Side-chain swaps in an antibody Fv against ArfGAP with dual PH domains 2

The target is primate ArfGAP with dual PH domains 2, possibly a single domain of it: MGDRERNKKRLLELLQAAGTGNAHCADCGAADPDWASYKLGIFICLNCSGVHRNFPDISKVKSVRLDFWDDSIVEGLKGTMDSS

The starting Fv, with its heavy and light chains each numbered sequentially: VH: EVQLVESGAEVKKPGASVKVSCKASGYTSTHSLIHWVRQAPGQRLEWMGWIHDESPETKYSQKFQDRVTITRDTSASTAYMELSSLRSEDTAIYYCARLETRYDSDSDGVVLIGLAYWGQGTLVTVSS VL: QSALTQPASVSGSPGQSITISCTGTSSDIGGNNYVSWFQQHPGKAPKLMLYDVSKRPSGVSSRFSGSKSGNTASLTISGLQAEDEADYYCSSIGRGYRSVFGGGTKLTVL

Folding the sequences together gives this model.
């Protein structure tokens, strides 16, 4: 319950982090992405998330606002972003 | 199945405020958004904004952002839309609608369907 | 946000096929697959008929189909029936899950 609110806040902070480029879709450049590929370590827009789902071996996507995020998935996303 | 029940019709004078409630029932396997959409007599559907079903996060239409406040009571599973400084052109049916979402275990993520669940509508009449 | 453009009215005879258009921008329609269609009978809330351009929710007849070309989405109703007489709205879900609706099309079944 509280973990979901905290994890949503953590994800929004990653989206807003200055100098990262995360405020725009990594695929198409659209502002205010709210999906993430936690396998690729990128934020993407709603439309591009639909495209990623055609390629599940390469990308796994969750909505920042609409999915439930476990701690391990948030940590994995952050770790992948840091190493790229 | 998700069901949305709105509060009853309201009659208001110009300059007053109205607060419409939308009680949701049924369970979900994902978060969702409760949208507010209005329809003046004989007119188009007009999106006003949404509230997230668990956090206080909202988004507002630019047209309404100065006069609309959307809130929720999580313990009552109820969203509220308050429209202030009412004018006669605010006479309309006010709908709440819930974005239908489904968790898909194969993709391990949400699939969006659309505004599939609607309240019955609340008529707000603004007359002098 | 701009509204999506629909014809004000369309008519057809029972058994005929009809098509309703919905034109927007590249951000609303052309590059956006989150396009929905709603049917609204008088005095009733809108009913979702299509989502993701062409997908039908459970319980919606296969007579309702959808497509998109460029910046225009289309709803086609085949085998037109008297109960199809209603108002029809397109909508798209865009950035920040903001919704944009079309102006609506009144379908008359003659």
């Amino acid at each position: 319950m509280g973990d979901r609110e905290r994890n949503k806040k953590r994800l929004l902070e990653l989206l807003q982090a200055a100098g990262t480029g995360n405020a725009h879709c990594a695929d198409c450049g659209a502002a205010d992405p709210d999906w993430a590929s936690y396998k690729l370590g990128i934020f993407i827009c709603l439309n591009c998330s639909g495209v990623h789902r055609n390629f599940p071996d390469i990308s796994k996507v969750k909505s920042v606002r609409l999915d439930f995020w476990d701690d391990s998935i948030v940590e994995g996303l952050k770790g992948t972003m840091d190493s790229s | 199945e998700v069901q949305l029940v709105e509060s009853g019709a309201e009659v208001k004078k110009p300059g007053a405020s109205v607060k419409v409630s939308c009680k949701a029932s049924g369970y979900t396997s994902t978060h969702s958004l409760i949208h507010w959409v209005r329809q003046a007599p004989g007119q188009r559907l007009e999106w006003m904004g949404w509230i997230h079903d668990e956090s206080p996060e909202t988004k507002y239409s630019q047209k309404f952002q100065d006069r609309v406040t959307i809130t929720r009571d999580t313990s009552a599973s109820t969203a509220y839309m308050e429209l202030s400084s009412l004018r006669s052109e605010d006479t309309a049916i006010y709908y709440c609608a819930r974005l239908e979402t489904r968790y898909d275990s194969d993709s391990d993520g949400v699939v969006l369907i659309g505004l599939a669940y609607w309240g019955q509508g609340t008529l707000v009449t603004v007359s002098s | 946000q701009s509204a999506l453009t629909q014809p004000a009215s369309v008519s057809g005879s029972p058994g005929q096929s009809i098509t309703i258009s919905c034109t927007g921008t590249s951000s609303d329609i052309g590059g956006n697959n989150y396009v929905s269609w709603f049917q609204q009978h008088p005095g009733k809330a809108p009913k979702l008929m299509l989502y993701d351009v062409s997908k039908r929710p459970s319980g919606v007849s296969s007579r309702f189909s959808g497509s998109k070309s460029g910046n225009t989405a289309s709803l086609t109703i085949s085998g037109l029936q008297a109960e199809d007489e209603a108002d029809y709205y397109c909508s798209s879900i865009g950035r920040g899950y903001r919704s944009v609706f079309g102006g609506g099309t009144k379908l008359t079944v003659l």

All structures and binding changes here are computed predictions, not measurements.

Is heavy E57D expected to raise or lower affinity? It is expected to raise it. In CDR-H2, the shorter aspartate keeps glutamate's salt bridges to target K8 and R65 but no longer lies against R65, and light R95 eases away from target A31. A short acid seems sufficient for this basic patch, though the contacts do not explain why it does better. This variant becomes the working design.

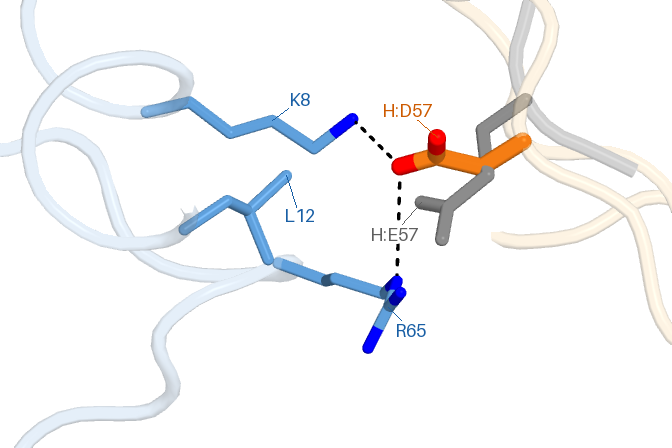
Heavy E57D near target K8, L12 and R65, with the old side chain gray, the new one orange and target residues blue. Dashes in these pictures mark polar contacts in a single prediction; the text goes by what most predictions agree on, which may be fewer bonds.

Would light Y97F hurt how this binder sticks to the target? Yes, it is predicted to hurt. This CDR-L3 tyrosine hydrogen-bonds to target D34, W35 and S63. Phenylalanine, lacking the hydroxyl, loses those bonds and rests against target D34, W35, R65 and L66. Heavy H31 also lets go of target L66 and F68, so the cost may arise at either site. The swap is dropped.

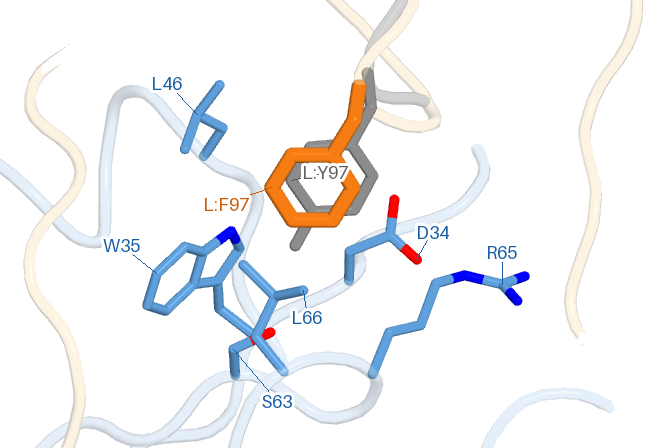
Light Y97F among target D34, W35, L46, S63, R65 and L66.

There is budget only for variants that improve binding. Does heavy H31N with light G94V and S99T qualify? It does not; predicted binding is flat. In CDR-H1, heavy H31 contacts target L66 and F68 and shares a backbone hydrogen bond with L66, whereas asparagine leans on target R4. Light V94 only grazes target L46, as glycine does, and light position 99 has no lasting contact either way. Light N32 gains a hydrogen bond to target N47, perhaps offsetting the losses. The working design stands.

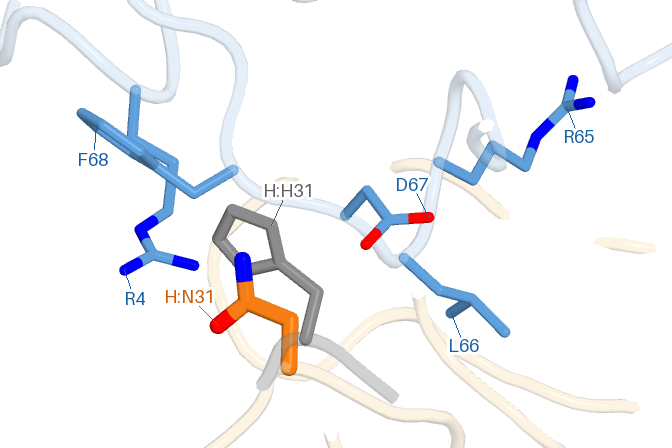
Heavy H31N beside target R4, L66 and F68.

Is a variant with heavy Y103M and light Y97F likely to gain or lose affinity? It is likely to lose affinity. Heavy Y103 in CDR-H3 brushes target K62 and D67, and methionine makes no steady contact. Light F97 again trades hydrogen bonds for packing, here against target D34, W35, L46 and L66. Since light Y97F is unfavorable alone, it may account for the decline, leaving the methionine's effect unclear. Neither swap is kept.

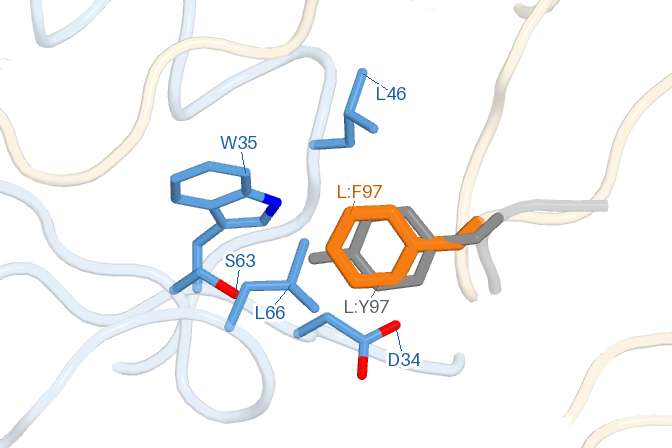
Light Y97F with target D34, W35, L46, S63 and L66.

Are light N32Y, I93P and Y97I together expected to enhance or reduce affinity? They are expected to reduce it. Light Y32 and P93 turn faint contacts with target N47 and L46, respectively, into closer ones. Light I97, however, keeps only target L66, losing the tyrosine's ring and hydrogen bonds, and heavy H31 leaves target L66 and F68. The added packing apparently cannot cover these losses, and the set is discarded.

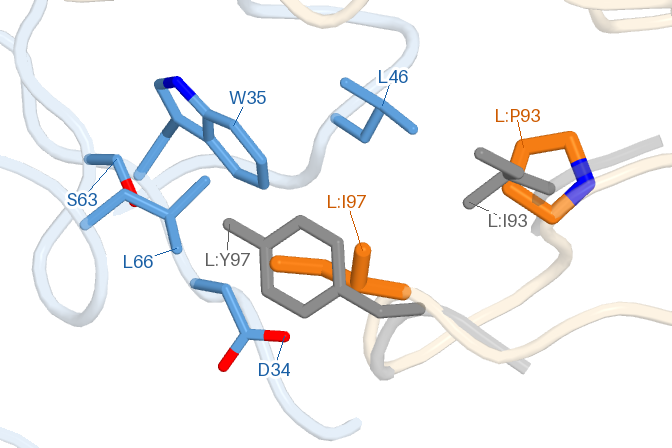
Light Y97I and I93P near target D34, W35, L46, S63 and L66.

Would heavy V110P with light R95S and Y97L weaken the hold on the target? Yes, the hold is predicted to weaken. The backbone of heavy V110 in CDR-H3 hydrogen-bonds to target R53 and D67. Proline, which has no amide hydrogen and restricts loop shape, merely sits against target K62 and D67. Light S95 loses arginine's faint touch on target A31 and D32, and light L97 retains only target L66. Lost hydrogen bonds on both chains are a plausible cause, with no single swap isolated. None carries forward.

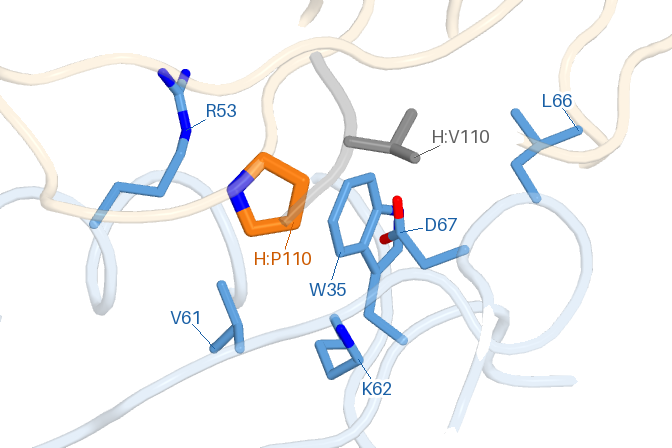
Heavy V110P among target W35, R53, K62, L66 and D67.

If only stronger binders merit the expense, does heavy L33A with light R95F make the cut? It does not; modelled binding goes down. Heavy L33 in CDR-H1 lies against target L66, which the small alanine fails to reach. Light F95 settles against target D32, but offers that acid no complementary charge. Either thinner hydrophobic cover on target L66 or the missing arginine could be responsible. The working design is unchanged.

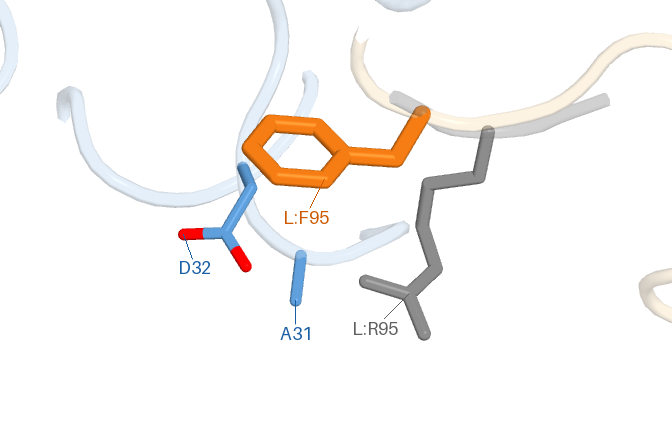
Light R95F beside target A31 and D32.

Is affinity likely to rise or fall with heavy T30W, E54H and V110N? It is likely to fall sharply. Heavy W30 only skims target F68, and heavy H54 stays as marginal to target E5 as the glutamate it replaces. Heavy N110 keeps valine's backbone bonds and adds a hydrogen bond to target D67, but gives up the packing against target L66 and D67. Heavy H31 also loses target L66 and F68. This step suggests that extra polar bonds need not repay lost nonpolar contact, and all its swaps are dropped.

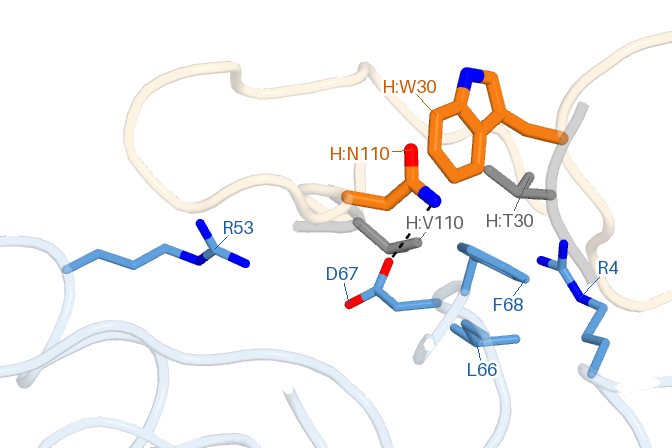
Heavy V110N and T30W with target R4, R53, L66, D67 and F68.

Should heavy S29N with light Y34L enhance or reduce affinity? The pair is expected to reduce it. Heavy N29 loses serine's slight contact with target F68. In CDR-L1, light L34 meets target L46 just as tyrosine does, so the local contacts explain little. The cost may be indirect, since heavy H31 loses its backbone bond to target L66 and heavy H52 parts from target K8. The pair is set aside.

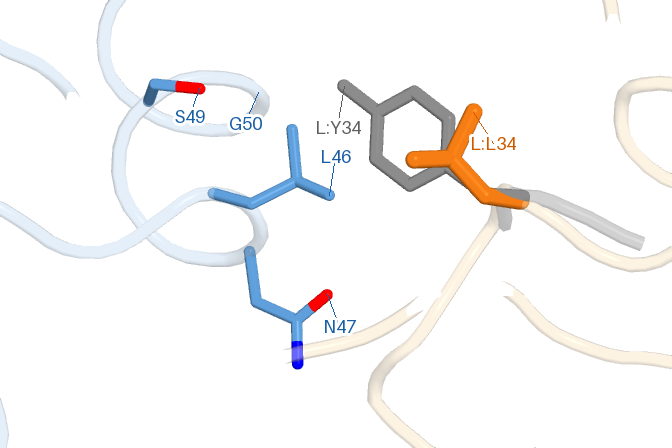
Light Y34L near target L46, N47, S49 and G50.

Would heavy S107D with light G96N hurt binding? No, it is actually predicted to help. Light G96 has no steady contact, whereas asparagine hydrogen-bonds to target D34 and the backbone of target D32. Neighboring light R95 gains a bond to the backbone of target A31. Heavy D107 lies against target R53 as serine does, with no salt bridge seen. The new CDR-L3 bonds offer a plausible explanation, though neither swap is tested alone. Both enter the working design.

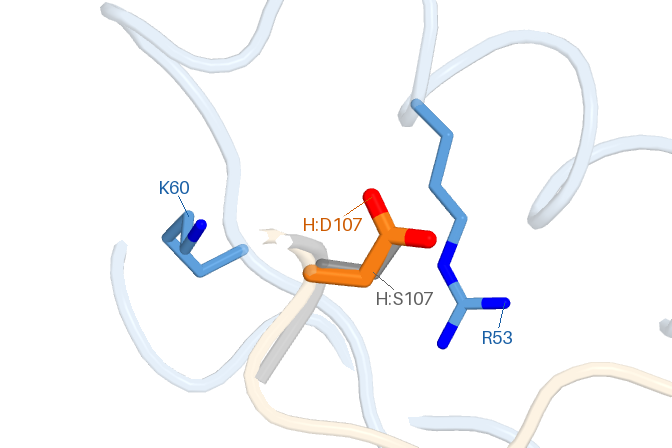
Heavy S107D beside target R53 and K60.

With funds reserved for improved binding, does heavy D107I qualify? It does not; computed binding stays about level. Isoleucine rests against target R53 just as aspartate does, while heavy D106 loses a backbone bond to target K60. Because a nonpolar residue serves about as well as an acid, charge seems unimportant at this CDR-H3 position. Aspartate stays.

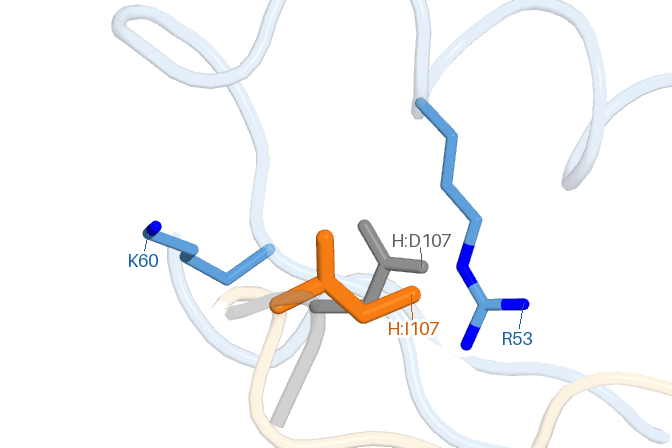
Heavy D107I beside target R53 and K60.

Is a variant with heavy D107G, heavy D108N and light N96D likely to gain or lose affinity? A loss is predicted. Heavy G107 exchanges contact with target R53 for a backbone bond to target Y38. Heavy N108 gives up aspartate's bonds to target Y38 and K62, including the salt bridge, and moves to target R53 and V61. Light D96 loses the bonds to target D32 and D34, plausibly because its side chain cannot donate hydrogen bonds and is repelled by those acids. Nothing from this step is kept.

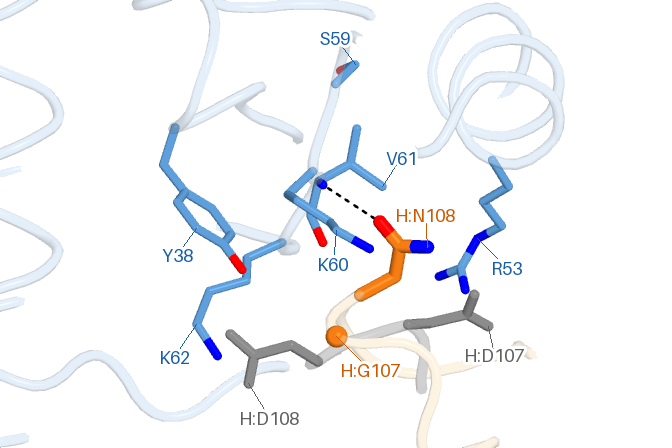
Heavy D108N and D107G among target Y38, R53, V61 and K62.

Is light I93A expected to be affinity-enhancing or affinity-reducing? It is expected to be neither. Both side chains at this CDR-L3 position only graze target L46, so trimming the isoleucine probably removes little of value. Light G31 gains a backbone bond to target N47 without evident benefit. The working design keeps isoleucine.

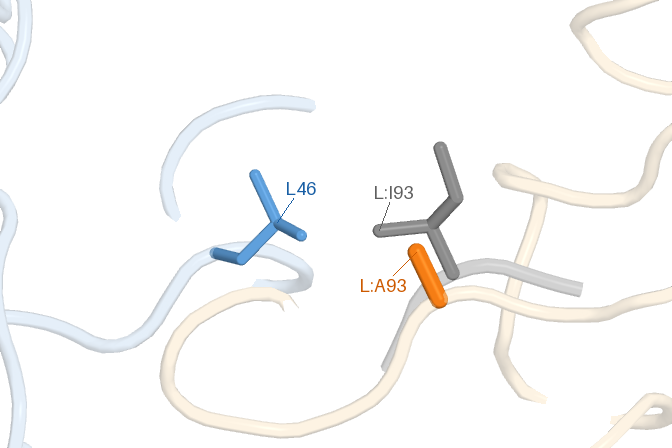
Light I93A near target L46.

Would heavy D108Y loosen the binder's grip? Yes, a looser grip is predicted. The aspartate hydrogen-bonds to target Y38 and holds target K62 through a salt bridge and a backbone bond. Tyrosine abandons these to lie against target P56 and K60, and neighboring heavy D106 and D107 lose contacts too. The bulky ring may fit this polar site poorly and displace the loop. The swap is rejected.

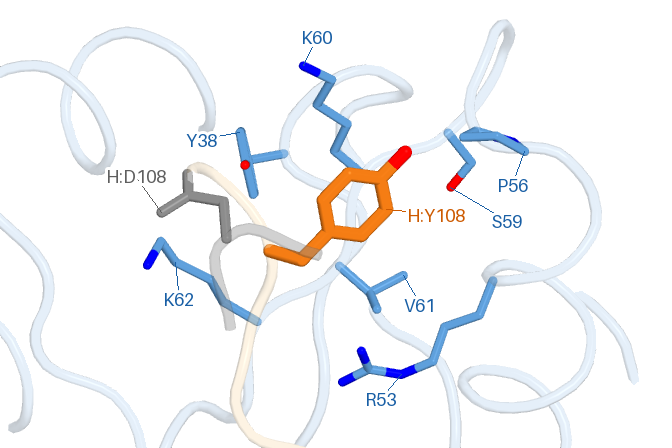
Heavy D108Y with target Y38, P56, K60 and K62.

The budget covers only gains in binding. Does heavy H31N with light G94V and Y97F qualify? It qualifies; predicted binding goes up. Heavy N31 loses histidine's contact with target F68 but stays against target L66 and hydrogen-bonds to its backbone. Light V94 still only brushes target L46. Light F97 trades bonds to target W35 and S63 for broader packing across target W35, L46, R65 and L66, while light S27 and N32 gain bonds to target N47.

Each of these swaps appears in an earlier flat or unfavorable step. One possibility is that light N96 now secures CDR-L3 at target D34, making the tyrosine hydroxyl dispensable, but no swap can take sole credit. All three join the working design.

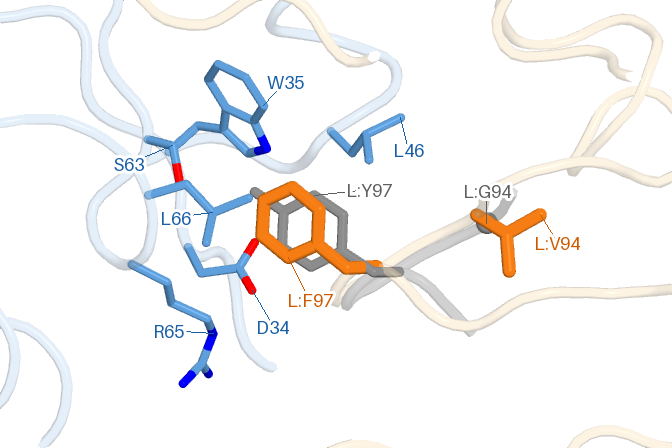
Light Y97F and G94V among target D34, W35, L46, S63, R65 and L66.

Is heavy D108N alone likely to gain or lose affinity? Likely neither; predicted affinity holds. The amide loses aspartate's links to target Y38 and K62, but nestles against target R53, K60 and V61 and bonds to the V61 backbone. These contacts seem to compensate, suggesting that a compact polar residue matters more here than charge. The working design retains aspartate.

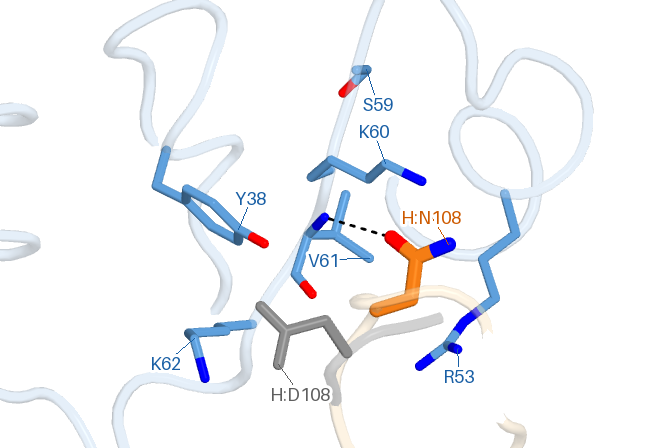
Heavy D108N with target Y38, R53, K60, V61 and K62.

Is heavy N31Q expected to strengthen or weaken binding? It is expected to do neither. The longer glutamine leaves target L66, giving up the hydrogen bond to its backbone, and leans on target R4. This part of CDR-H1 appears to tolerate either arrangement, and asparagine remains.

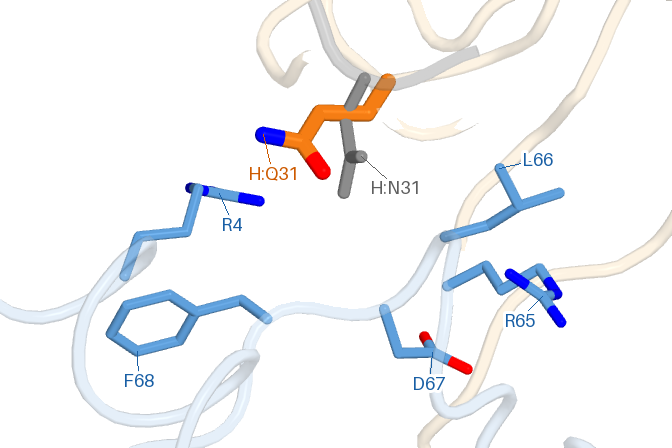
Heavy N31Q near target R4, R65, L66 and F68.

Would heavy G109R with light N96P hurt how the binder sticks? Yes, it is predicted to hurt badly. Heavy G109 sits lightly beside target R53, V61, K62 and D67, whereas arginine presses a positive charge against R53, and heavy D106, D107 and D108 each lose contacts. Light P96 touches target D32 and D34 without asparagine's hydrogen bonds. Repulsion, crowding and lost bonds may all contribute. Neither swap is adopted.

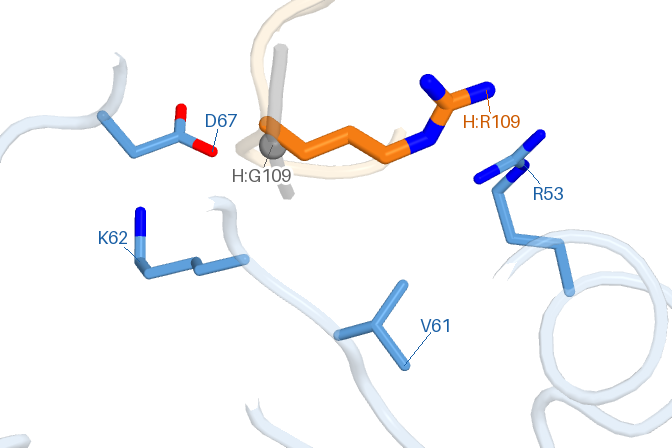
Heavy G109R among target R53, V61, K62 and D67.

The best design overall carries heavy H31N, E57D and S107D with light G94V, G96N and Y97F. It is predicted to bind far better than the start, with a confidently modelled interface.

Its sequence is: VH: EVQLVESGAEVKKPGASVKVSCKASGYTSTNSLIHWVRQAPGQRLEWMGWIHDESPDTKYSQKFQDRVTITRDTSASTAYMELSSLRSEDTAIYYCARLETRYDSDDDGVVLIGLAYWGQGTLVTVSS VL: QSALTQPASVSGSPGQSITISCTGTSSDIGGNNYVSWFQQHPGKAPKLMLYDVSKRPSGVSSRFSGSKSGNTASLTISGLQAEDEADYYCSSIVRNFRSVFGGGTKLTVL

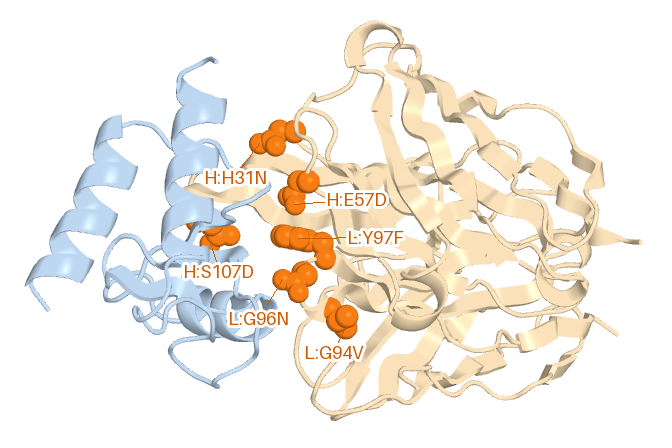
The final complex, with the target pale blue, the binder pale orange and side chains that differ from the start as orange spheres.

The predictions favor a binder that covers target W35, L46 and L66 with nonpolar side chains and meets the surrounding charges with suitable polar ones. The cover comes from leucine at heavy 33, valine at heavy 110, which also bonds through its backbone, and aromatic rings at light 34 and 97. The favored polar partners are a short acid at heavy 57 for target K8 and R65, aspartate or asparagine at heavy 108 near target V61 and K62, and a hydrogen-bond donor at light 96 for target D32 and D34. Heavy 31, heavy 107 and light 93 tolerate some variation.

The predictions disfavor a bulky ring at heavy 108, and favor phenylalanine over tyrosine at light 97 only alongside other swaps. On the weaker evidence of combined swaps, they also argue against a positive charge at heavy 109, an acid or proline at light 96, proline or asparagine at heavy 110, a trimmed side chain at heavy 33, and aliphatic replacements for the rings at light 34 and 97.